Editing a minibinder against a DUF6950 family protein

The target is a DUF6950 family protein from Seohaeicola, or possibly one domain of it.

Target sequence: MDRLSLLIAYAAEAGARPFRPGRHDCALFAAGWVKLATGQDFAQGWRSTYRSLKRGQQLLEDAGFADHVDFAAAHLPEIAPAFAQIGDLAVLDDNAFGIVAGEMIYCLKPRGLGLIPRSAMRRAFAVRTP

Starting binder: MLTKSERRRRRRKLLRQTRTQAAKVAAYQAAGKRTGRTGTREYQEKNAAMRRTLEKLFFAWVELN

This is the structural model for those sequences.
């Protein structure tokens, strides 16, 4: 399946599931996509270890990371937002992760899946298939 | 003028249609790879049309979230 079609299928399944910190949240949405696209599971060892976003942030700090973006920067190449391609990770204005899908960014929010304009991207990380 | 019940039913239908269309796209692309036709104009045009339909269904579903 091509990259955009695979992303849409992933996002539809993710968006159909209720938002639950530690089981299904914006960081785990991003990590689930990276696992699907690359085979690397950056959420391994994190799933079900927290039940609130505040606790998740505390666990990241305990592990030596300032936040989820700092964690991503340690594991994925950062790229200029202008070079972000379909399937790359975006950091949005509110510091949430999204997944680049062209002119829109898919983001999992507490109220469900959202479509955010590409112009809201502050930072980007490359997600490249082998 | 949609009630909450009608909105939920329509959202579920759109999700079903999105899943079905994604499966159709996957099957079409797999067949194209098996037969070596992915470079043909016919394949590229139909694949693009099927993807546009998938995107439209997905966006309609997201609008009802």
């Amino acid at each position: 399946m091509d990259r955009l079609s695979l992303l849409i299928a992933y996002a539809a399944e993710a968006g159909a599931r209720p938002f639950r910190p530690g089981r299904h949240d914006c960081a785990l949405f991003a990590a689930g996509w990276v696992k699907l696209a690359t085979g690397q599971d950056f959420a391994q060892g994190w799933r079900s270890t927290y039940r609130s976003l505040k606790r998740g942030q505390q666990l990241l700090e305990d592990a030596g990371f300032a936040d989820h973006v700092d964690f991503a920067a340690a594991h994925l190449p950062e790229i200029a937002p202008a070079f972000a391609q379909i399937g790359d990770l975006a950091v949005l204005d509110d510091n949430a992760f999204g997944i680049v899908a062209g002119e829109m960014i898919y983001c999992l929010k507490p109220r469900g899946l959202g479509l955010i304009p590409r112009s809201a991207m502050r930072r980007a990380f490359a997600v490249r298939t082998p | 003028m949609l009630t909450k019940s009608e909105r939920r039913r329509r959202r579920r239908k759109l999700l079903r249609q999105t899943r079905t269309q994604a499966a159709k796209v996957a099957a079409y692309q797999a067949a194209g790879k098996r037969t070596g036709r992915t470079g043909t104009r016919e394949y590229q045009e139909k694949n693009a049309a099927m993807r546009r339909t998938l995107e439209k269904l997905f966006f309609a579903w997201v609008e009802l979230n």

All structures and binding effects described here are computed predictions, not measurements.

Candidate 1. The reference, meaning the best design so far, is initially the starting binder. The edit p.Phe58Tyr adds a hydroxyl to a ring on the binder's second helix that rests against target Ile8, Ala11, Ala12, Tyr106 and Leu113. The variant's engagement with the target likely fades sharply. Tyr58 hydrogen-bonds to the backbone of target Ala101 but leaves Ala11, Ala12 and Leu113, and the pose shifts. Satisfying a hydroxyl in this largely nonpolar site may cost the ring its fit. The edit is dropped.

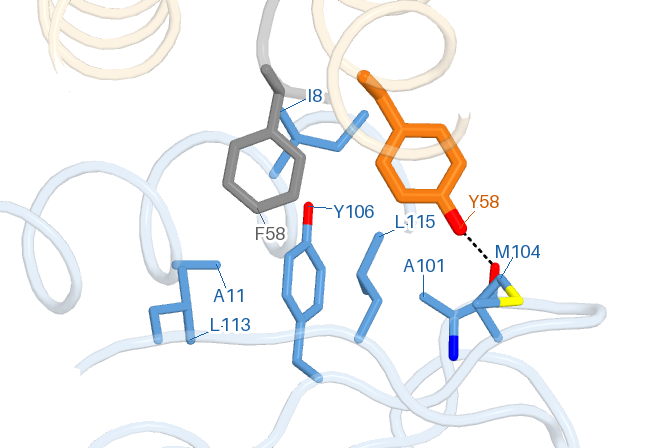
The p.Phe58Tyr edit near target Ile8, Ala101 and Tyr106, with the old side chain gray, the new one orange and target residues blue. These views use one predicted model apiece and draw its polar contacts as dashes; only those that persist from model to model count as bonds in the text.

Candidate 2. The edits p.Arg19Leu/p.Phe58Trp remove a first-helix salt bridge to target Glu13 and enlarge the ring beside target Ile8 and Tyr106. The predicted effect is a much looser hold. No reliable binding arrangement emerges. The lost charge pair, crowding by tryptophan or both could be responsible, and neither edit is kept.

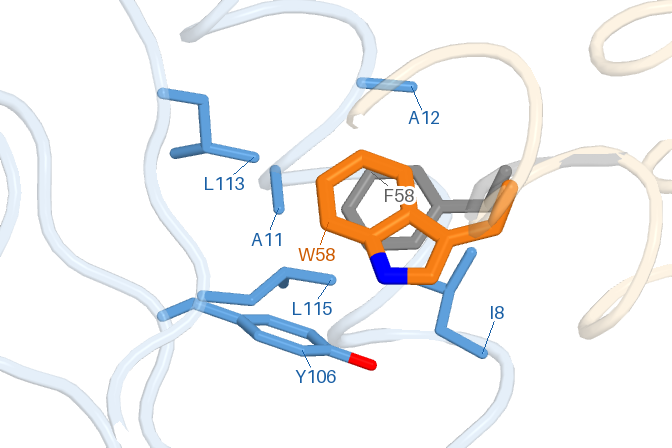
The p.Phe58Trp edit, overlaid on the earlier design's pose, near target Ile8, Tyr106 and Leu113.

Candidate 3. In p.Val25Ile/p.Asn65Gln, each side chain gains a carbon. Val25, on the first helix, only grazes target Ser5, while the terminal Asn65 hydrogen-bonds to the backbone of target Leu113. Against the reference, predicted binding is better. Ile25 reaches target Met1, as does binder Ala26. Gln65 keeps the hydrogen bond and also lies against target Gly112 and Leu113. Extra reach with unchanged chemistry plausibly helps, though the two contributions cannot be separated. This becomes the reference.

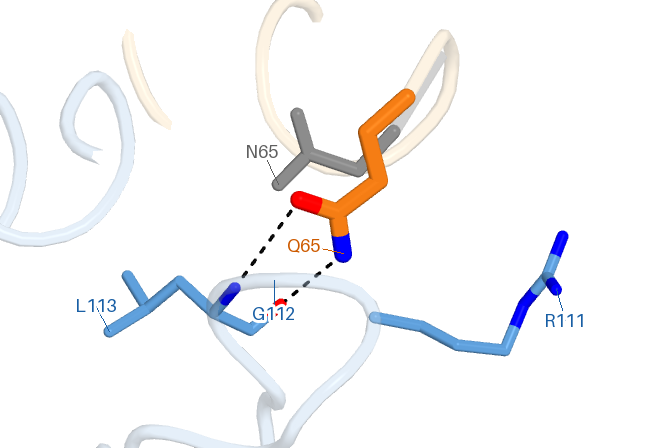
The p.Asn65Gln edit beside target Arg111, Gly112 and Leu113.

Candidate 4. The edits p.Arg19Ala/p.Ala26Val/p.Leu54Phe alter the salt bridge to target Glu13, the small residue against target Met1, and a second-helix leucine touching target Ser5 and Ile8. With these, the binder likely ranks far below the reference. Its placement on the target is uncertain. Like candidate 2, it lacks Arg19, but added bulk at the other two contacts is an equally possible cause. The edits are discarded.

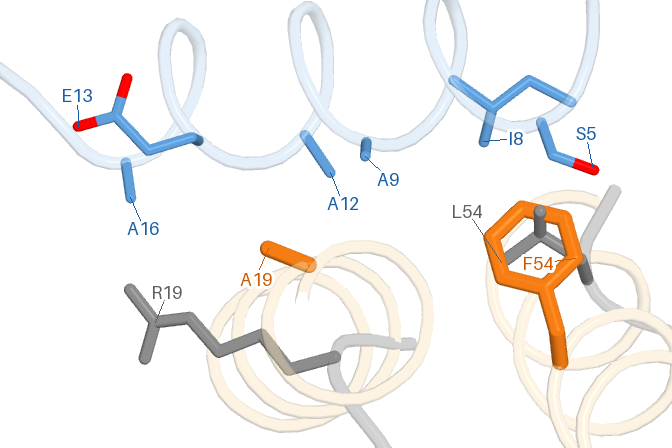
The p.Leu54Phe/p.Arg19Ala edits near target Ser5, Ile8 and Glu13.

Candidate 5. The edit p.Phe58Tyr returns, now alongside Ile25 and Gln65. Phe58 still sits among target Ile8, Ala11, Ala12, Tyr106 and Leu113. In short, this variant is expected to bind much worse. This time the model cannot settle on a pose. The same result from a single edit in two backgrounds suggests that the site tolerates a hydroxyl poorly. Phe58 stays.

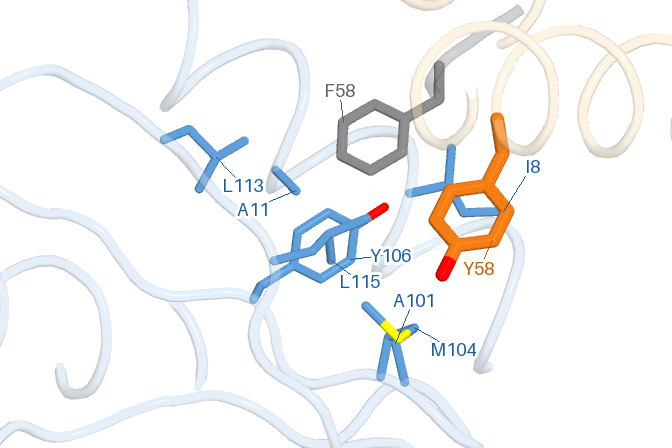
The p.Phe58Tyr edit among target Ile8, Ala11, Tyr106 and Leu113.

Candidate 6. The edits p.Leu15Phe/p.Ala26Tyr/p.Glu55Trp introduce three aromatic rings. On the first helix, Leu15 touches target Ala12 and Ala26 touches target Met1; on the second, Glu55 brushes target Leu4 and Ile8. Engagement with the target likely weakens greatly. There is no dependable complex to inspect. The rings may be too large for closely apposed helices, but none can be singled out, and the reference stands.

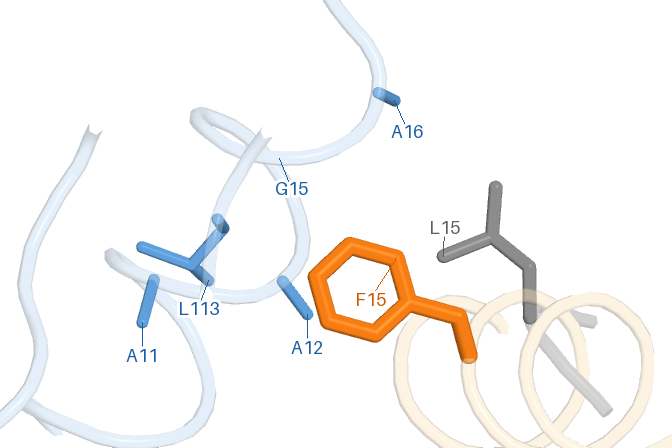
The p.Leu15Phe edit near target Ala12, Gly15 and Ala16.

Candidate 7. The edits p.Leu15Met/p.Ile25Met/p.Leu54Ile exchange one hydrophobic side chain for another. Leu15 meets target Ala12, Ile25 meets Met1, and Leu54 meets Ser5 and Ile8. The modelled hold on the target becomes far looser. No trustworthy pose is found. Methionine is more flexible than the residues it replaces, and isoleucine branches closer to the backbone than leucine, so shape may matter as well as hydrophobicity. All three edits are dropped.

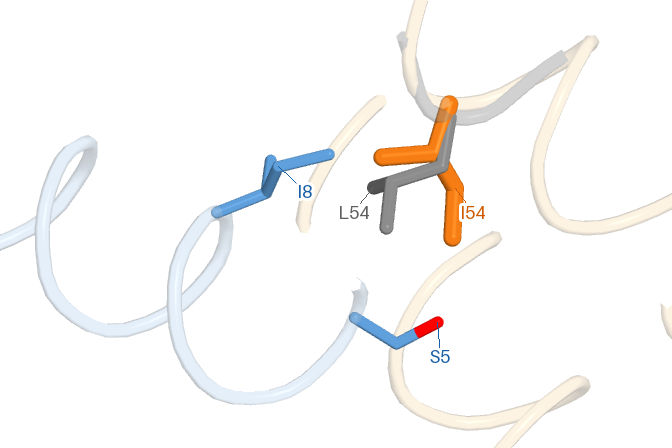
The p.Leu54Ile edit, overlaid on the earlier design's pose, beside target Ser5 and Ile8.

Candidate 8. The edit p.Trp61Tyr changes a ring near the end of the second helix that lies over target Ala12, Gly15 and Ala16. The prediction comes out better than for the reference. Tyr61 retains contact with target Ala12 and hydrogen-bonds to the backbone at Ala12 and Ala16, while binder Arg11 gains a hydrogen bond to the backbone of target Gly15. Small target residues leave their main chain accessible, which probably suits a ring tipped with a hydroxyl. This becomes the reference.

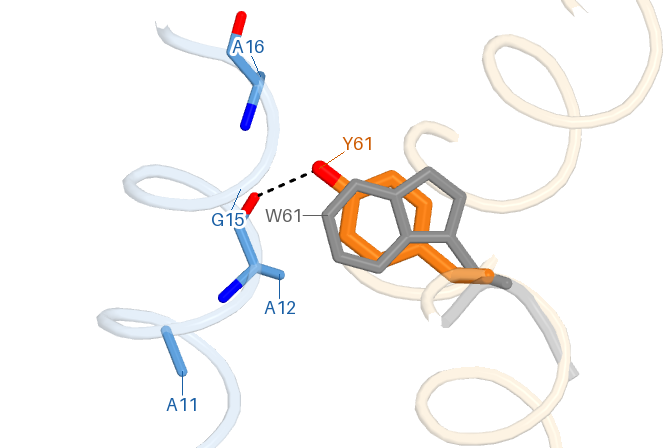
The p.Trp61Tyr edit beside target Ala12, Gly15 and Ala16.

Candidate 9. The edits p.Arg51Gly/p.Val62Trp/p.Gln65Leu affect the second helix and the terminus. Arg51 forms a salt bridge with target Asp2, Val62 touches target Leu113 and Leu115, and Gln65 contacts Gly112 and hydrogen-bonds to the Leu113 backbone. The binder likely falls well below the reference, and its position is unresolved. Glycine removes the charge and can destabilize a helix, tryptophan may crowd the leucines, and leucine has no polar group to offer. Any of these could contribute; none is retained.

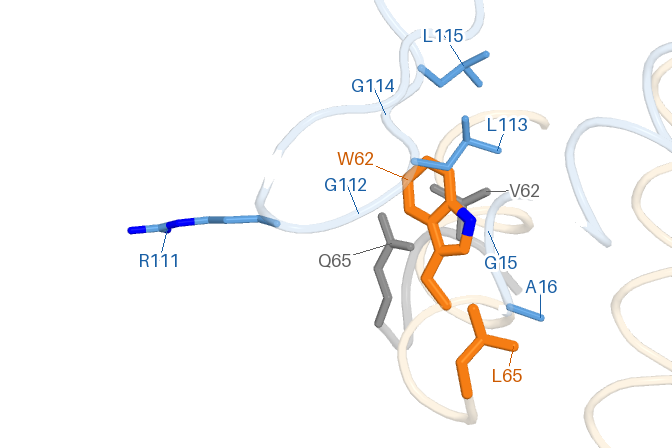
The p.Val62Trp/p.Gln65Leu edits near target Gly112, Leu113 and Leu115.

Candidate 10. The edit p.Tyr28Phe removes a hydroxyl from a first-helix residue with no persistent target contact. Put simply, the variant should bind about as well as the reference, according to the prediction. Phe28 also stays clear of the target, which probably explains the indifference. Binder Ala26 loses contact with target Met1 at no evident cost. The reference is unchanged.

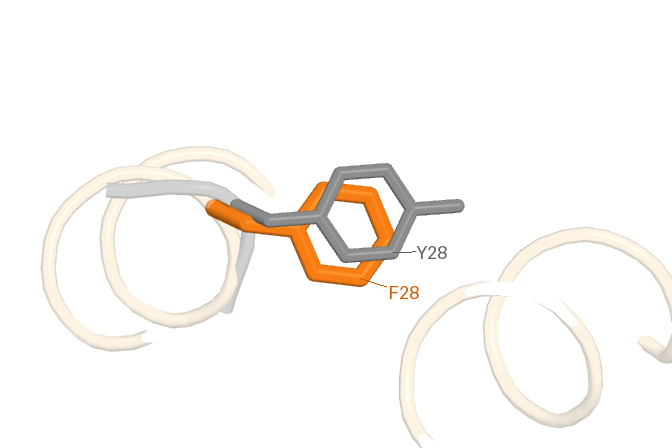
The p.Tyr28Phe edit, with no target residue near enough to draw.

Candidate 11. The edits p.Lys33Glu/p.Tyr61Arg reverse a first-helix charge that has no lasting target contact and replace the ring that hydrogen-bonds to the backbone of target Ala12 and Ala16. Engagement likely drops steeply. Glu33 remains out of contact, and Arg61 touches target Ala16 without those hydrogen bonds. Binder Arg11 loses its bond to target Gly15, and binder Val62 leaves target Leu113. Losing tyrosine is the more direct explanation, although the charge reversal may contribute. Both edits are dropped.

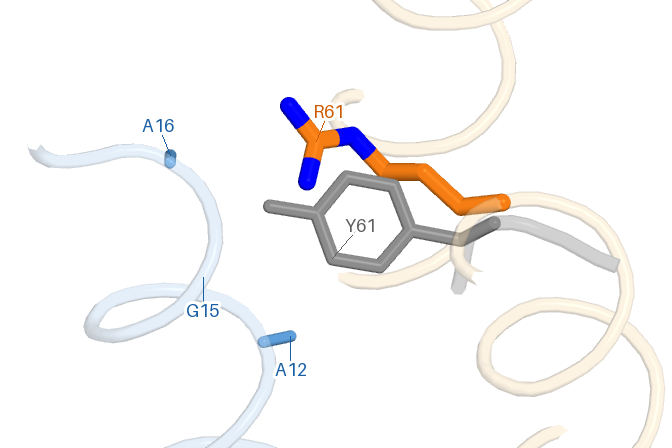
The p.Tyr61Arg edit near target Ala12, Gly15 and Ala16.

Candidate 12. The edit p.Arg11Glu reverses the charge of the first-helix residue that hydrogen-bonds to the backbone of target Gly15. The computed hold is neither tighter nor looser. Glu11 only skims Gly15, but binder Gln65 now bonds to that backbone, giving up contact with target Gly112. The Arg11 bond thus seems dispensable, perhaps because Gln65 can compensate. The reference keeps Arg11.

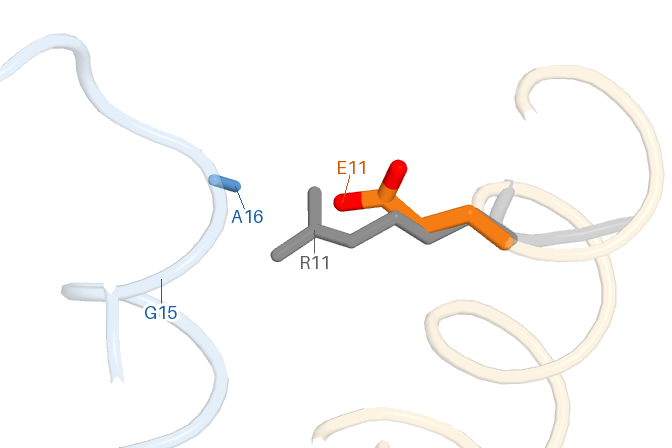
The p.Arg11Glu edit near target Gly15 and Ala16.

Candidate 13. The edits p.Leu15Met/p.Thr18Val/p.Gln29Lys all lie on the first helix. Leu15 touches target Ala12, Thr18 grazes Ile8 and Ala12, and Gln29 rests against Met1 and Asp2, hydrogen-bonding to Asp2 and its backbone. Relative to the reference, predicted binding is far worse. Met15 touches target Ala12 and Glu13, Val18 makes only faint contact, and Lys29 scarcely reaches target Asp2. A complementary charge apparently does not replace glutamine's hydrogen bonds, though Met15, also present in candidate 7, may share the blame. The edits are discarded.

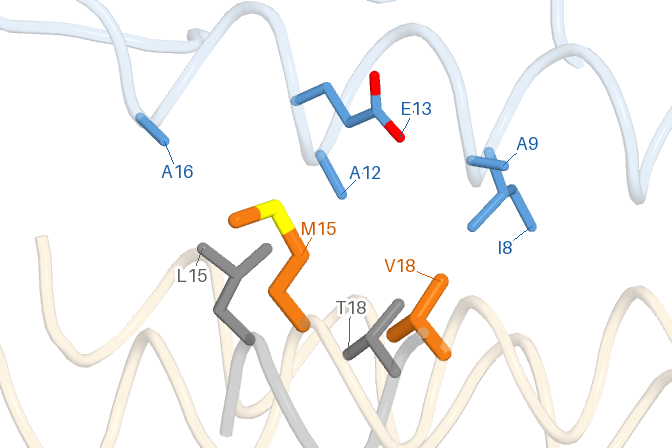
The p.Leu15Met/p.Thr18Val edits near target Ile8, Ala12 and Glu13.

Candidate 14. The edits p.Arg11Glu/p.Leu15Gln/p.Arg51Ala replace the hydrogen-bond partner of target Gly15, the leucine against Ala12 and the salt-bridge partner of Asp2. With them, the binder likely ranks far beneath the reference. No convincing docked arrangement results. Since p.Arg11Glu alone is tolerated, suspicion falls on the polar group at position 15, the shortened side chain at position 51, or both. The reference stands.

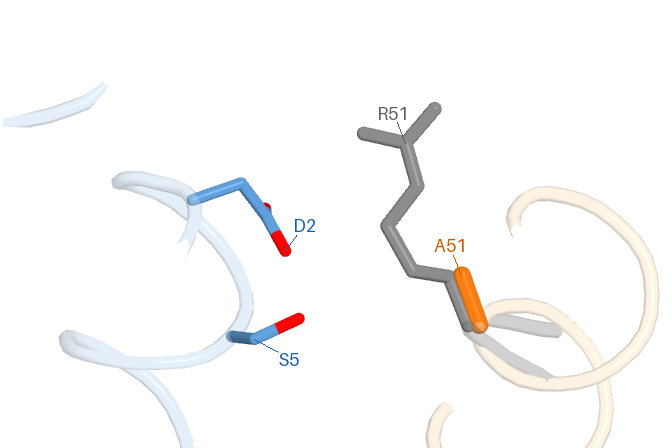
The p.Arg51Ala edit, overlaid on the earlier design's pose, near target Asp2 and Ser5.

Candidate 15. The edits p.Phe59Ile/p.Tyr61Leu make two second-helix aromatics aliphatic. Phe59 leans on target Leu115, and Tyr61 bonds to the backbone of target Ala12 and Ala16. The upshot is that the variant is predicted to bind worse. Ile59 has no stable contact with the target. Leu61 still touches Ala12, but its side chain cannot hydrogen-bond, and binder Arg11 loses its bond to target Gly15. Shorter reach and lost polar contacts may both count. Neither edit is kept.

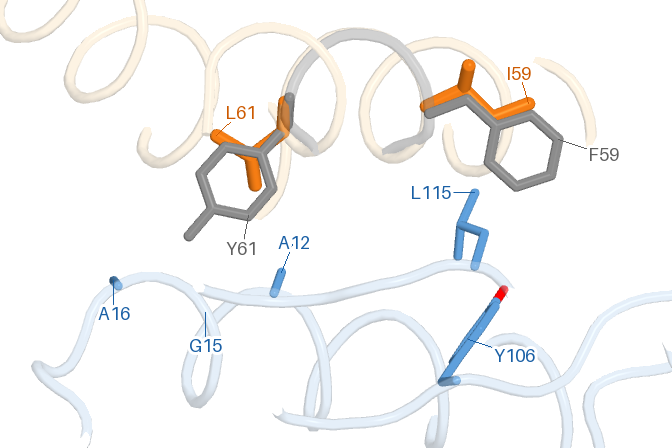
The p.Tyr61Leu/p.Phe59Ile edits near target Ala12, Ala16 and Leu115.

Candidate 16. The edit p.Gln44Lys adds a positive charge on the second helix, where Gln44 makes no sustained target contact. Engagement likely remains steady. Lys44 finds no partner either, so the charge presumably has little to act on. Binder Ala26 again loses target Met1 without apparent penalty, and the edit is not adopted.

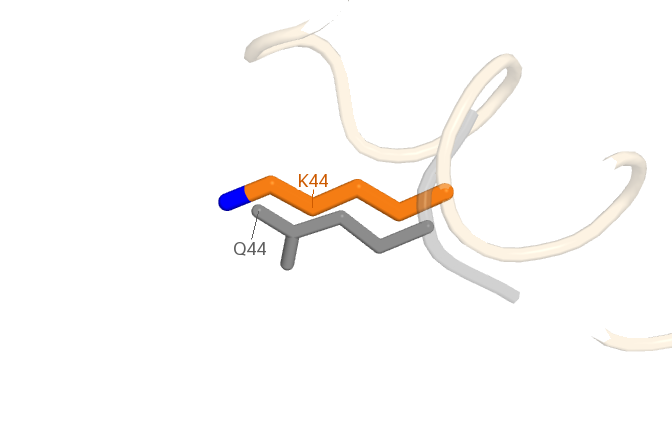
The p.Gln44Lys edit, with no target residue near enough to draw.

Candidate 17. The edits p.Thr18Ile/p.Asn47Ser/p.Arg51Lys span both helices. Thr18 brushes target Ile8 and Ala12, Asn47 has no regular target contact, and Arg51 pairs with target Asp2. The predicted hold is tighter. Ile18 settles against target Ala12, Ser47 stays out of contact, and Lys51 touches Asp2 without the salt bridge. Binder Ile25 also gains target Ser5, and binder Glu55 gains target Leu4. Fuller nonpolar packing is a plausible reason, but no edit is tested alone. All three enter the reference.

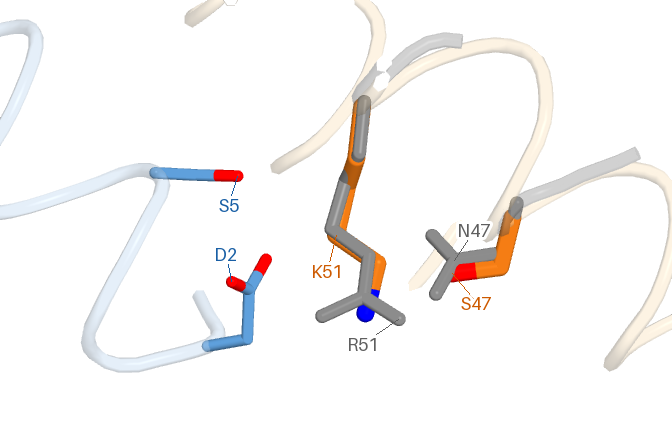
The p.Arg51Lys/p.Asn47Ser edits, shown with target Asp2 and Ser5.

Candidate 18. The edits p.Tyr28Phe/p.Ala31Lys/p.Ser47Thr change two first-helix residues and one second-helix residue, none in consistent contact with the target. The variant is predicted to be about equivalent to the reference. The new side chains also stay off the interface. Binder Lys51 forms a salt bridge with target Asp2, yet no clear gain follows, suggesting that this bridge adds little here. The reference is unchanged.

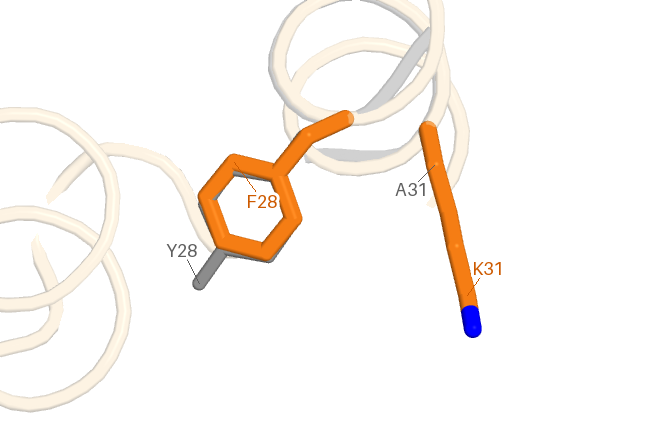
The p.Tyr28Phe/p.Ala31Lys edits, with no target residue near enough to draw.

The best design is candidate 17, carrying p.Thr18Ile/p.Val25Ile/p.Asn47Ser/p.Arg51Lys/p.Trp61Tyr/p.Asn65Gln. It is predicted to bind far better than the starting binder, and its interface is modelled with confidence.

Final binder: MLTKSERRRRRRKLLRQIRTQAAKIAAYQAAGKRTGRTGTREYQEKSAAMKRTLEKLFFAYVELQ

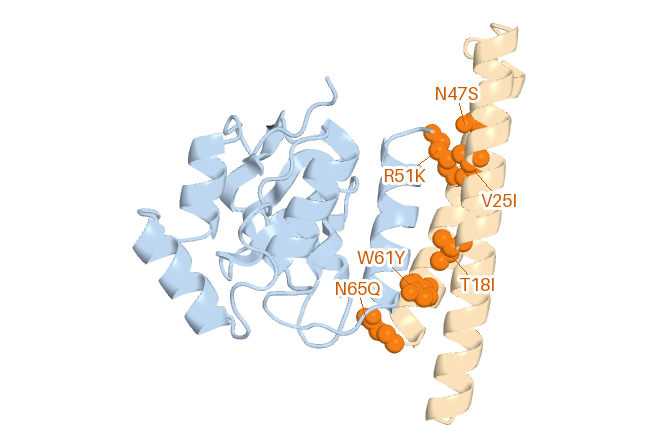
The final complex, with the target pale blue, the binder pale orange and side chains that differ from the start as orange spheres.

The predictions favor a binder that covers the target's N-terminal helix and neighboring strands with closely fitting nonpolar side chains. Binder Phe58 is central, contacting target Ile8, Ala11, Ala12, Tyr106, Leu113 and Leu115. Around it, binder Leu15 and Ile18 cover target Ala12, Ile25 and Ala26 meet Met1, Leu54 meets Ser5 and Ile8, and Phe59 and Val62 meet the strand leucines.

At the edges, the predictions favor hydrogen bonds to the target backbone: from binder Tyr61 to Ala12 and Ala16, from Gln29 to Asp2, and from Gln65 to Leu113. The favored design also keeps long, positive side chains opposite target acids, with Arg19 at Glu13 and Lys51 at Asp2, although the latter needs no steady salt bridge. Binder positions 11, 28, 31, 44 and 47 tolerate the substitutions tried.

The clearest thing to avoid is tyrosine at binder position 58. The predictions also disfavor, on evidence from combined edits only, bulky rings at compact contacts, replacing Leu15 or Leu54, stripping the charge from position 19 or 51, and giving up the hydrogen bonds of Gln29, Tyr61 or Gln65.